The target is a polysaccharide pyruvyl transferase family protein from Enterococcus faecium.

Target sequence: MKIGISTIVDYYNYGNRLQNYALQQVLYGMGHEVETIRNYYQNKSSNPSNKIYRVSLEIKNGTFISKIKNRRRNKRRQQKFIEFTRQNISETEYLINANTKDEELKNIGNKFDAFIIGSDKVWNYTFLRFSEFDFVTYSNRPKISYAASFGVSNIEESLKDLYRHGLTEIDYISVRVEAGNKIVKDLIGVNPPVVLDPTMLLTVNEWKILTKNSALHIQQNYVVTYFLGDMTSEYLSYIKSYVRKKI

Starting nanobody sequence: QVQLQESGGGLVQPGGSLRLSCAASGFTGPPKLMSWVRQAPGEGREWVSRIWSPLDSPYYADSVKGRFTIARDNVKNTLYLLMDSLKSDDTAVYYCARSNVINVHIEGMQYWGQGTQVTVSS

In silico complex, binder last:
């Protein structure tokens, strides 16, 4: 099958990139074609008074110079993560955002046989990048959430209708933590299984291949220590069976 | 050339009423999200009210619930905010905002009007 991964696509965080990679590699191992959908909703504010006010507070509080130094360091890190992604993750050539026309969104939704939504903090409304696209609202093709998380313990009342709508459109839901299970139960009355993060599904040897080919100069012991799991064959078989059964 | 133009602001006494209008022009499709956002002097911007399609369920901030009403006229491409029982705390610049995608942050709104001043003098 051709599967679209809907996940956080940013270039500042090892965990985000590694869970995206792990999910891709699991799906490849099952014999699927896989692409990560480049979804970048965030618009920059065009209101100059807000920017000027923020900068004035930062200067008054002594944080402005620290933010300039952090911004330059973050740009260098970002380039390393962009190169890591280019080398290791199959992303779509196109980008969807708030300016993407409805016809183009429909065409994108029809390129895939199914969608996998996850994992870490994909539904965190405190992130500026979060939107209805993180529920793949632009497609009616089968949707599975794997080890998705909210990054919060409660959904604000003003957002519950959006979350209820988005979650109801997902055919099969699994979450990463018990807090997410409670949110799904409270909003739509479904009791989703709590499953391991995708990074726990790869073997040590699979991770070693990544560290040899990475542009990020990720230390092998960091990757092996952080994501090394002696996964029981039973647990891995459960996850593979779950994904197959729901696709 | 997409544009949002607010009107209807002004000076009003406490307990008074105003109707704000936001005329939309140049857009090629219906909005998914229309909202009113306000900013008092020296404060951040806050949601006043918003209306989503297809949910069609208006949201109101607790501070204005029961006093303000959001409405839209899709034929005229106009969003309204009916403000009743105005208080001095309602003094702010009121912005109309629009997005073609349902989002949850003020910073994520795609299109903004210039704002209209509402002043409630006590």
């Amino acid at each position: 099958m051709k599967i679209g991964i809907s996940t956080i696509v940013d270039y500042y965080n090892y965990g985000n990139r590694l869970q995206n990679y792990a999910l891709q590699q699991v799906l490849y191992g099952m014999g699927h074609e896989v692409e990560t959908i480049r979804n970048y909703y965030q618009n920059k504010s065009s209101n100059p008074s807000n920017k000027i006010y923020r900068v004035s507070l930062e200067i008054k509080n002594g944080t402005f110079i620290s933010k300039i130094k952090n911004r330059r360091r973050n740009k260098r890190r970002q380039q390393k993560f962009i190169e890591f992604t280019r080398q290791n993750i199959s992303e779509t050539e196109y980008l969807i955002n708030a300016n993407t026309k409805d016809e183009e969104l429909k065409n994108i939704g029809n390129k895939f046989d199914a969608f996998i939504i996850g994992s870490d903090k994909v539904w965190n409304y405190t992130f500026l990048r979060f939107s209805e696209f993180d529920f793949v609202t632009y497609s009616n093709r089968p949707k599975i959430s794997y080890a998705a998380s909210f990054g919060v313990s409660n959904i604000e009342e003003s957002l519950k209708d959006l979350y209820r709508h988005g979650l109801t459109e997902i055919d099969y839901i699994s979450v990463r933590v018990e807090a997410g299970n409670k949110i799904v139960k409270d909003l739509i009355g479904v009791n989703p299984p709590v499953v391991l993060d995708p990074t726990m599904l790869l073997t040590v040897n699979e991770w070693k291949i990544l560290t040899k080919n990475s542009a990020l100069h990720i230390q092998q012991n960091y990757v092996v220590t952080y994501f090394l799991g002696d996964m029981t064959s039973e647990y891995l078989s459960y996850i593979k069976s779950y994904v197959r059964k729901k696709i | 050339q997409v544009q949002l133009q607010e009107s209807g602001g002004g000076l009003v006494q406490p307990g008074g009423s105003l109707r704000l209008s936001c005329a939309a022009s140049g857009f090629t499709g219906p909005p998914k999200l229309m909202s009113w956002v306000r900013q008092a002097p020296g404060e951040g911007r806050e949601w006043v009210s918003r209306i989503w399609s297809p949910l069609d369920s208006p949201y109101y901030a607790d501070s204005v619930k029961g006093r303000f009403t959001i409405a839209r006229d899709n034929v005229k491409n106009t969003l309204y905010l009916l403000m009743d029982s105005l208080k001095s705390d309602d003094t702010a610049v009121y912005y109309c905002a629009r997005s073609n995608v349902i989002n949850v942050h003020i910073e994520g709104m795609q299109y903004w009007g210039q704002g209209t001043q509402v002043t409630v003098s006590s």

All structures and binding outcomes here come from computed models of the complex, not from measurements.

Q: How is the S57→G/Y59→R variant expected to bind relative to the starting design?

A: Binding is likely impaired. These swaps in the binder's CDR2 remove a small hydroxyl side chain and trade an aromatic ring for a positive charge. Neither design docks reliably, so contacts cannot explain the result. The starting sequence remains the working design.

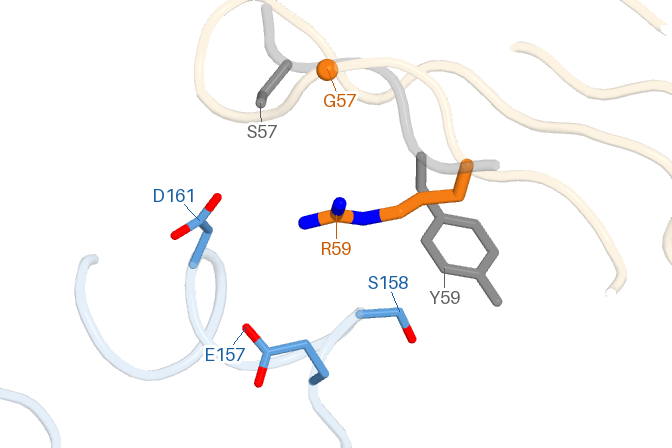
Binder swaps S57→G/Y59→R beside target E157, S158 and D161, with old side chains in gray, new ones in orange and target residues in blue. Dashes in these pictures mark polar contacts in a single prediction; the description keeps to bonds found in a majority of the models.

Q: Does predicted binding survive V101→W intact?

A: No, it weakens. A compact valine in CDR3 becomes a bulky tryptophan. Size may be the problem, but neither version has a dependable pose against which to check this. The binder keeps V101.

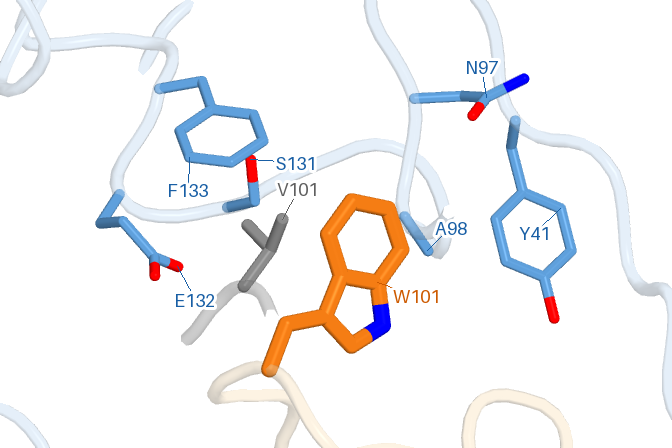
Binder swap V101→W with target Y41, N97, A98, S131, E132 and F133.

Q: Is the R50→S/H105→I variant predicted to lose affinity for the target?

A: Yes, it is. CDR2 gives up a long, charged side chain and CDR3 a ring that can form hydrogen bonds. With the binder's placement still uncertain, the loss cannot be traced to either swap, and neither is kept.

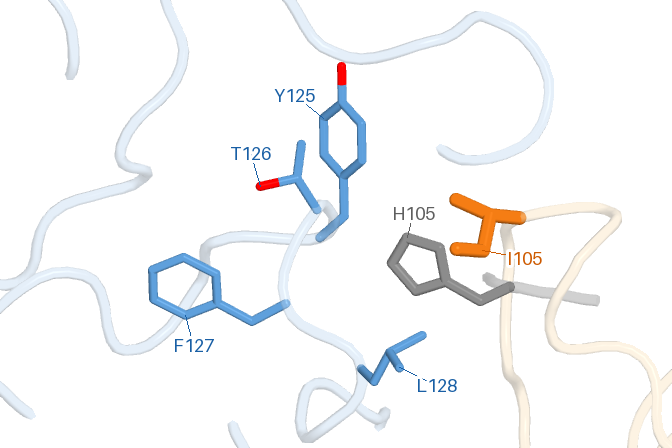
Binder swap H105→I with target Y125, T126, F127 and L128.

Q: Is the nanobody expected to bind worse than the working design after L55→I/G108→A?

A: No, it is expected to bind better. A well-defined pose appears, in which I55 in CDR2 rests against H165 on a target helix and A108 in CDR3 grazes L128 in a target loop. The β-branched isoleucine may fit better, or alanine may steady a loop that glycine leaves flexible, but their effects are not separated. This variant becomes the working design.

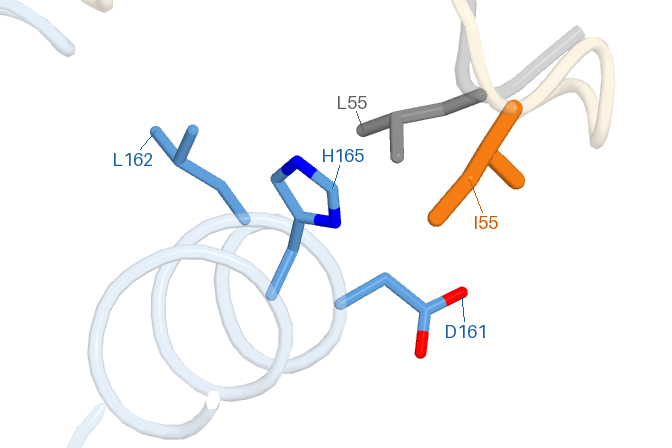
Binder swap L55→I with target D161, L162 and H165.

Q: Does R50→H make the nanobody a better binder in the prediction?

A: No, a worse one. R50 in CDR2 hydrogen-bonds to target S158, and with histidine there the pose becomes uncertain. The shorter side chain probably lacks the reach to make that bond. R50 stays.

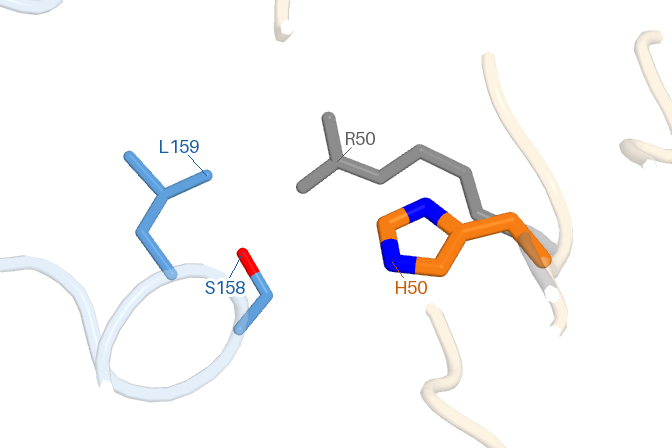
Binder swap R50→H with target S158 and L159.

Q: What is the expected binding outcome of Y59→N/A108→Y relative to the working design?

A: It is likely impaired. In CDR2, asparagine lies against target S158 as the tyrosine does. In CDR3, Y108 meets target Q42 and L128, where alanine only brushes L128, and binder V101 gains contact with target Y41. The contacts do not explain the decline, which shows that touching more of the target need not help. Both swaps are dropped.

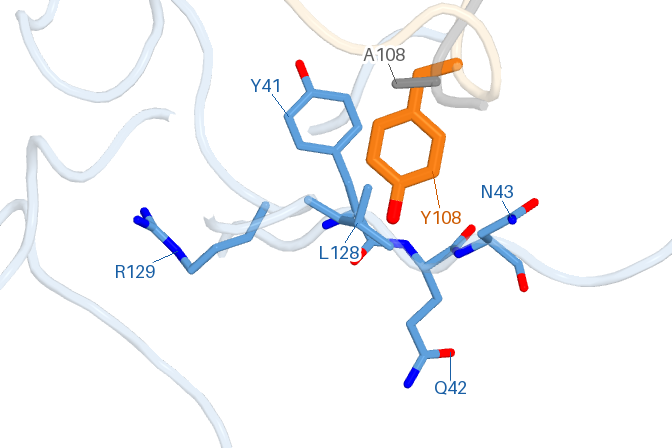
Binder swap A108→Y with target Y41, Q42, N43, L128 and R129.

Q: Does modelled binding come through I55→W/A108→F intact?

A: No, it weakens greatly. Large aromatic rings replace binder I55, which sits against target H165, and binder A108, which skims target L128. The complex no longer has a clear arrangement. One or both sites may lack room for such bulk. The working design is unchanged.

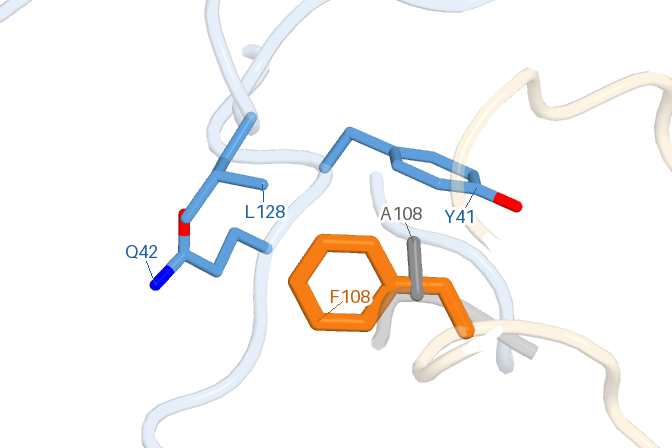
Binder swap A108→F with target Y41, Q42 and L128.

Q: Does the Y59→R/V101→L variant lose predicted affinity?

A: Yes, a great deal. In the working design, Y59 leans on target S158, while V101 nestles against target A98, E132 and F133. The variant cannot be placed reliably. Leucine may be the wrong shape for the valine's site, or flexible arginine a poor substitute for a flat ring. Neither swap carries forward.

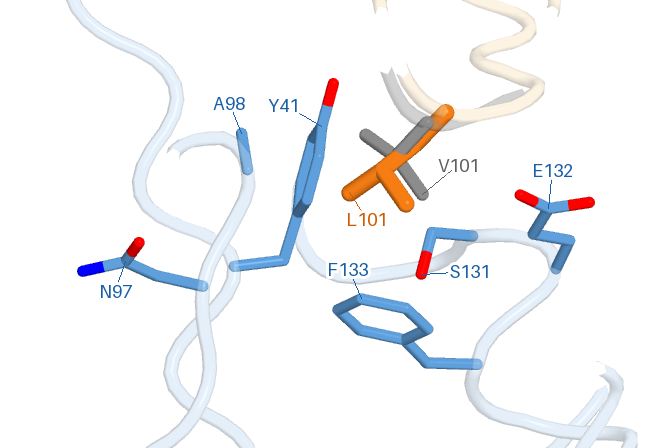
Binder swap V101→L with target Y41, N97, A98, S131, E132 and F133.

Q: Is computed binding worse after V101→I/A108→G than in the working design?

A: Yes, it is worse. Within CDR3, I101 keeps the valine's contacts with target A98 and F133 but loses E132, and G108 grazes target Y41 instead of L128. Binder H105 also slips off target F127. An extra methylene at 101 or restored flexibility at 108 may shift the loop. V101 and A108 stay.

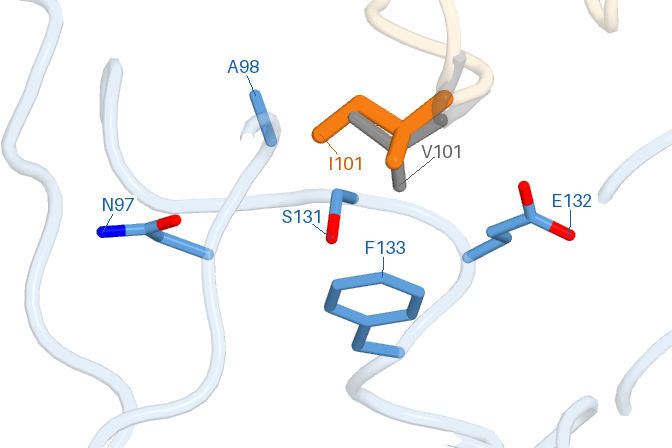
Binder swap V101→I with target N97, A98, S131, E132 and F133.

Q: Is M34→V predicted to make the nanobody a better binder?

A: Yes, it is. Neither residue at this CDR1 position makes lasting contact with the target, so the effect is probably indirect, perhaps through the way the smaller valine supports the loops. Binder R50 now hydrogen-bonds to the backbone of target S158 instead of its side chain, and binder P54 settles against target H165, although binder H105 loses its packing against target F127. V34 joins the working design.

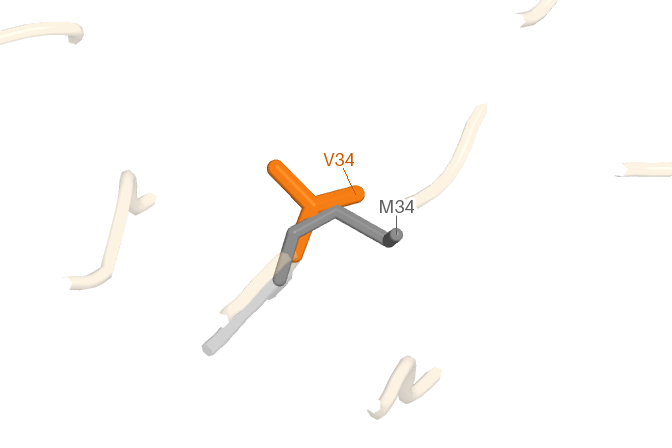
Binder swap M34→V, with no target residue close enough to be drawn.

Q: How is P54→S expected to affect binding relative to the working design?

A: Binding is likely much impaired. Serine at this CDR2 position still touches target H165, as proline does, but neighboring binder I55 loses its contact with that histidine. A new salt bridge from binder K32 to target D102 does not compensate. Proline's ring restricts the backbone and plausibly holds CDR2 in a shape that suits the target helix. P54 is retained.

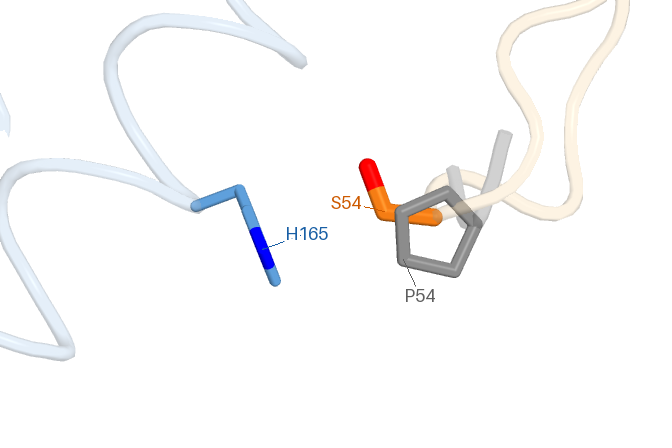
Binder swap P54→S with target H165.

Q: Is binding predicted to survive N100→D/E107→R intact?

A: No, it weakens sharply. Both original CDR3 residues make only glancing contacts, N100 with target A98 and E132, and E107 with target L128, yet the variant has no settled pose. Aspartate may be repelled by target E132, or the charge reversal at 107 may disturb the loop. Both swaps are discarded.

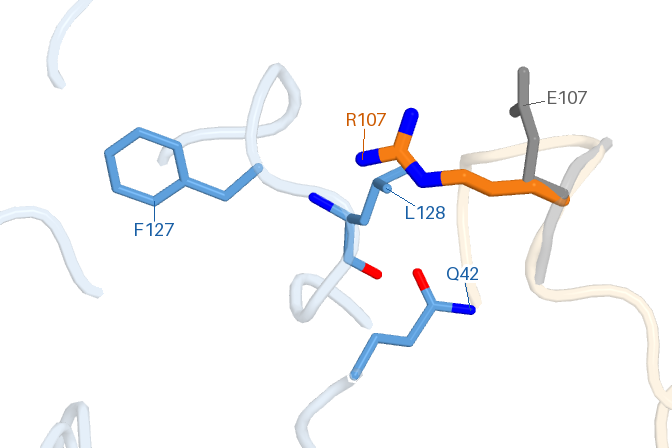
Binder swap E107→R, laid onto the working design's pose, with target Q42, F127 and L128.

Q: Does the W52→F variant lose affinity in the model?

A: Yes, predicted affinity falls. W52 in CDR2 covers both L159 and L162 on a target helix, whereas the smaller phenylalanine reaches only L162. Binder P54 also parts from target H165. New contacts form elsewhere: binder R50 bonds to the side chain of target S158, binder V104 meets target Y125, and the backbone of binder E107 bonds to target N43. These apparently do not make up for the lost packing, and W52 stays.

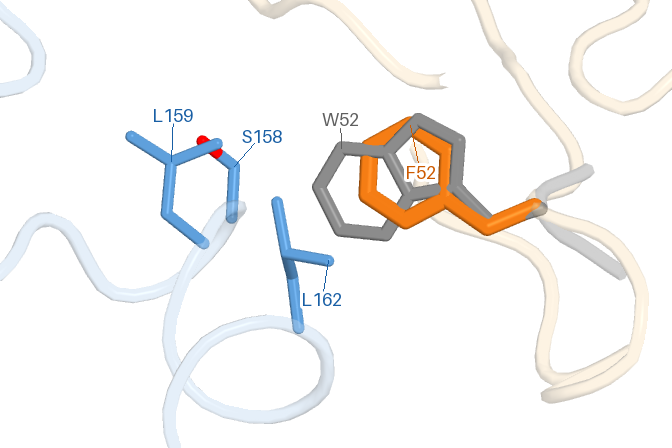
Binder swap W52→F with target S158, L159 and L162.

Q: After E107→S/Q110→S, is the nanobody predicted to bind worse than the working design?

A: Yes, far worse. In CDR3, E107 only brushes target L128, but Q110 lies against target A98 and hydrogen-bonds to its backbone and to target N99. With two serines, no reliable pose remains. Serine is probably too short to replace the glutamine's bonds, though losing E107 may matter too. Neither swap is kept.

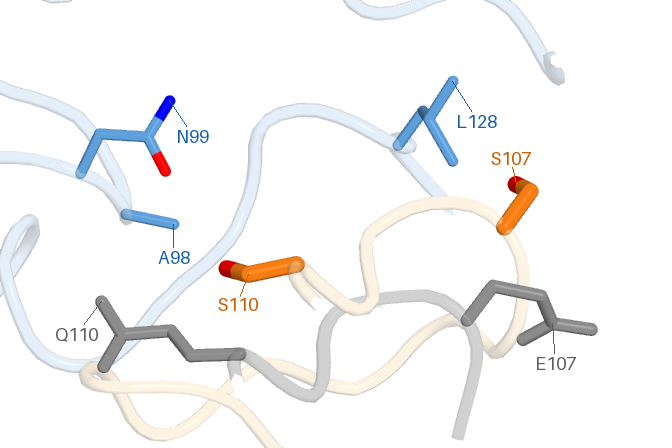
Binder swaps E107→S/Q110→S with target A98, N99 and L128.

Q: Does S53→T/P58→I make for a better binder in the model?

A: Yes, it does. Neither CDR2 position holds a steady contact with the target before or after. Elsewhere, binder K32 gains a salt bridge to target D102 and binder S57 comes against target D161, while binder P54 leaves target H165 and binder I55 leaves target L162. One or both β-branched residues may reseat the loop. The pair enters the working design.

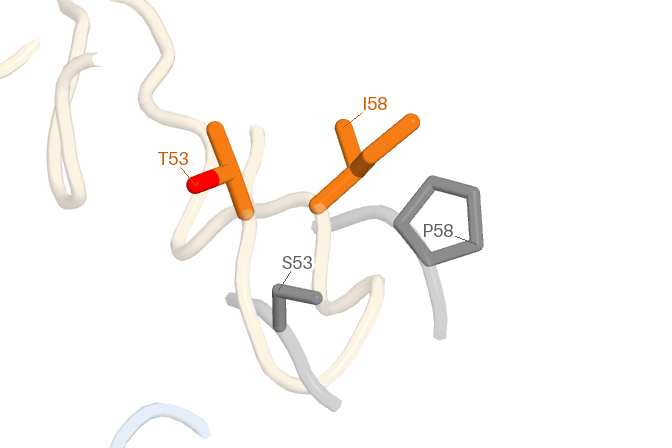
Binder swaps S53→T/P58→I, with no target residue near enough to be drawn.

Q: What binding outcome is expected for G29→S/Y111→F relative to the working design?

A: It is likely comparable. Position 29 in CDR1 has no consistent target contact as glycine or serine. In CDR3, removing the hydroxyl of Y111 ends a faint contact with target N99, while binder W52 picks up target D161. Both swapped positions seem peripheral, and the working design stays as it is.

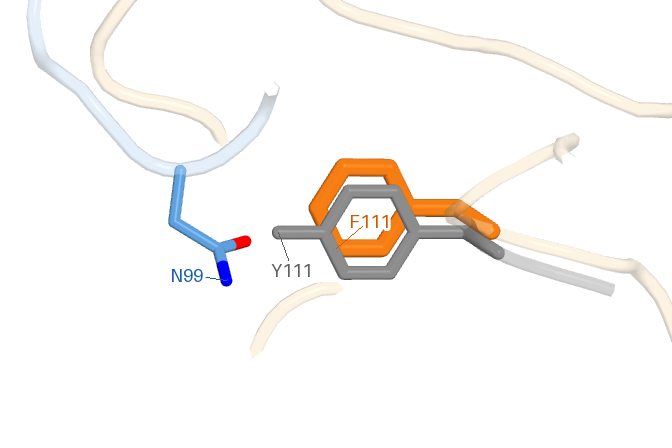
Binder swap Y111→F with target N99.

The best design overall carries M34→V/S53→T/L55→I/P58→I/G108→A. It has a confidently modelled interface and is predicted to bind far better than the starting nanobody.

Final sequence: QVQLQESGGGLVQPGGSLRLSCAASGFTGPPKLVSWVRQAPGEGREWVSRIWTPIDSIYYADSVKGRFTIARDNVKNTLYLLMDSLKSDDTAVYYCARSNVINVHIEAMQYWGQGTQVTVSS

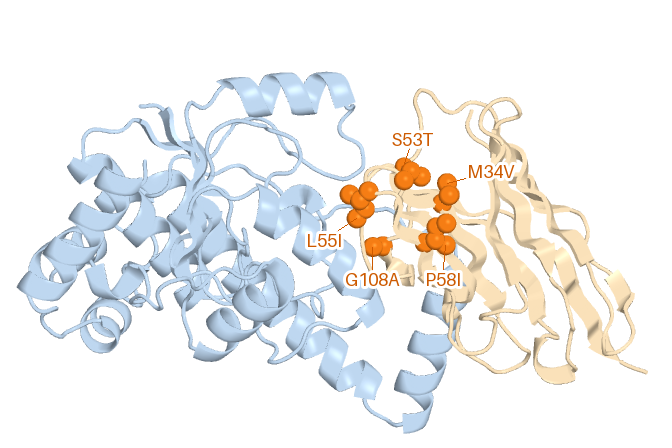
The whole final complex, with the target in pale blue, the binder in pale orange and the side chains that differ from the start as orange spheres.

The predictions favor a binder whose CDR2 lies along the target's helical surface from S158 to H165. This calls for a long hydrogen-bond donor, R50, to reach the backbone of target S158, and a broad aromatic ring, W52, over target L159 and L162. Binder Y59 rests on target S158, S57 hydrogen-bonds to target D161, and the medium-sized, hydrophobic I55 meets target D161 and H165. Proline at 54 appears to matter for loop shape, and V34 and the T53/I58 pair are favored without steadily touching the target.

In CDR3, the predictions favor a compact valine at 101 against target A98, E132 and F133, a small alanine at 108 beside target Y41, and a glutamine at 110 long enough to bond to target A98 and N99. Binder H105 hydrogen-bonds to the backbone of target Y125 and F127. Other contacts in the final model are untested by swaps: hydrophobic binder I102 lies against target E132 and L162, binder V104 against target F130 and L159, and the backbones of binder I102 and M109 bond to target E132 and N43, respectively. From CDR1, the positive K32 pairs with target D102 and E132.

The predictions disfavor histidine at binder position 50, phenylalanine at 52, serine at 54 and tryptophan at 101, each tested alone. With less certainty, because the swaps come in pairs, they also argue against leucine or isoleucine at 101, aromatic bulk at 55 or 108, replacing Y59 or H105, changing the charge at 100 or 107, and shortening Q110.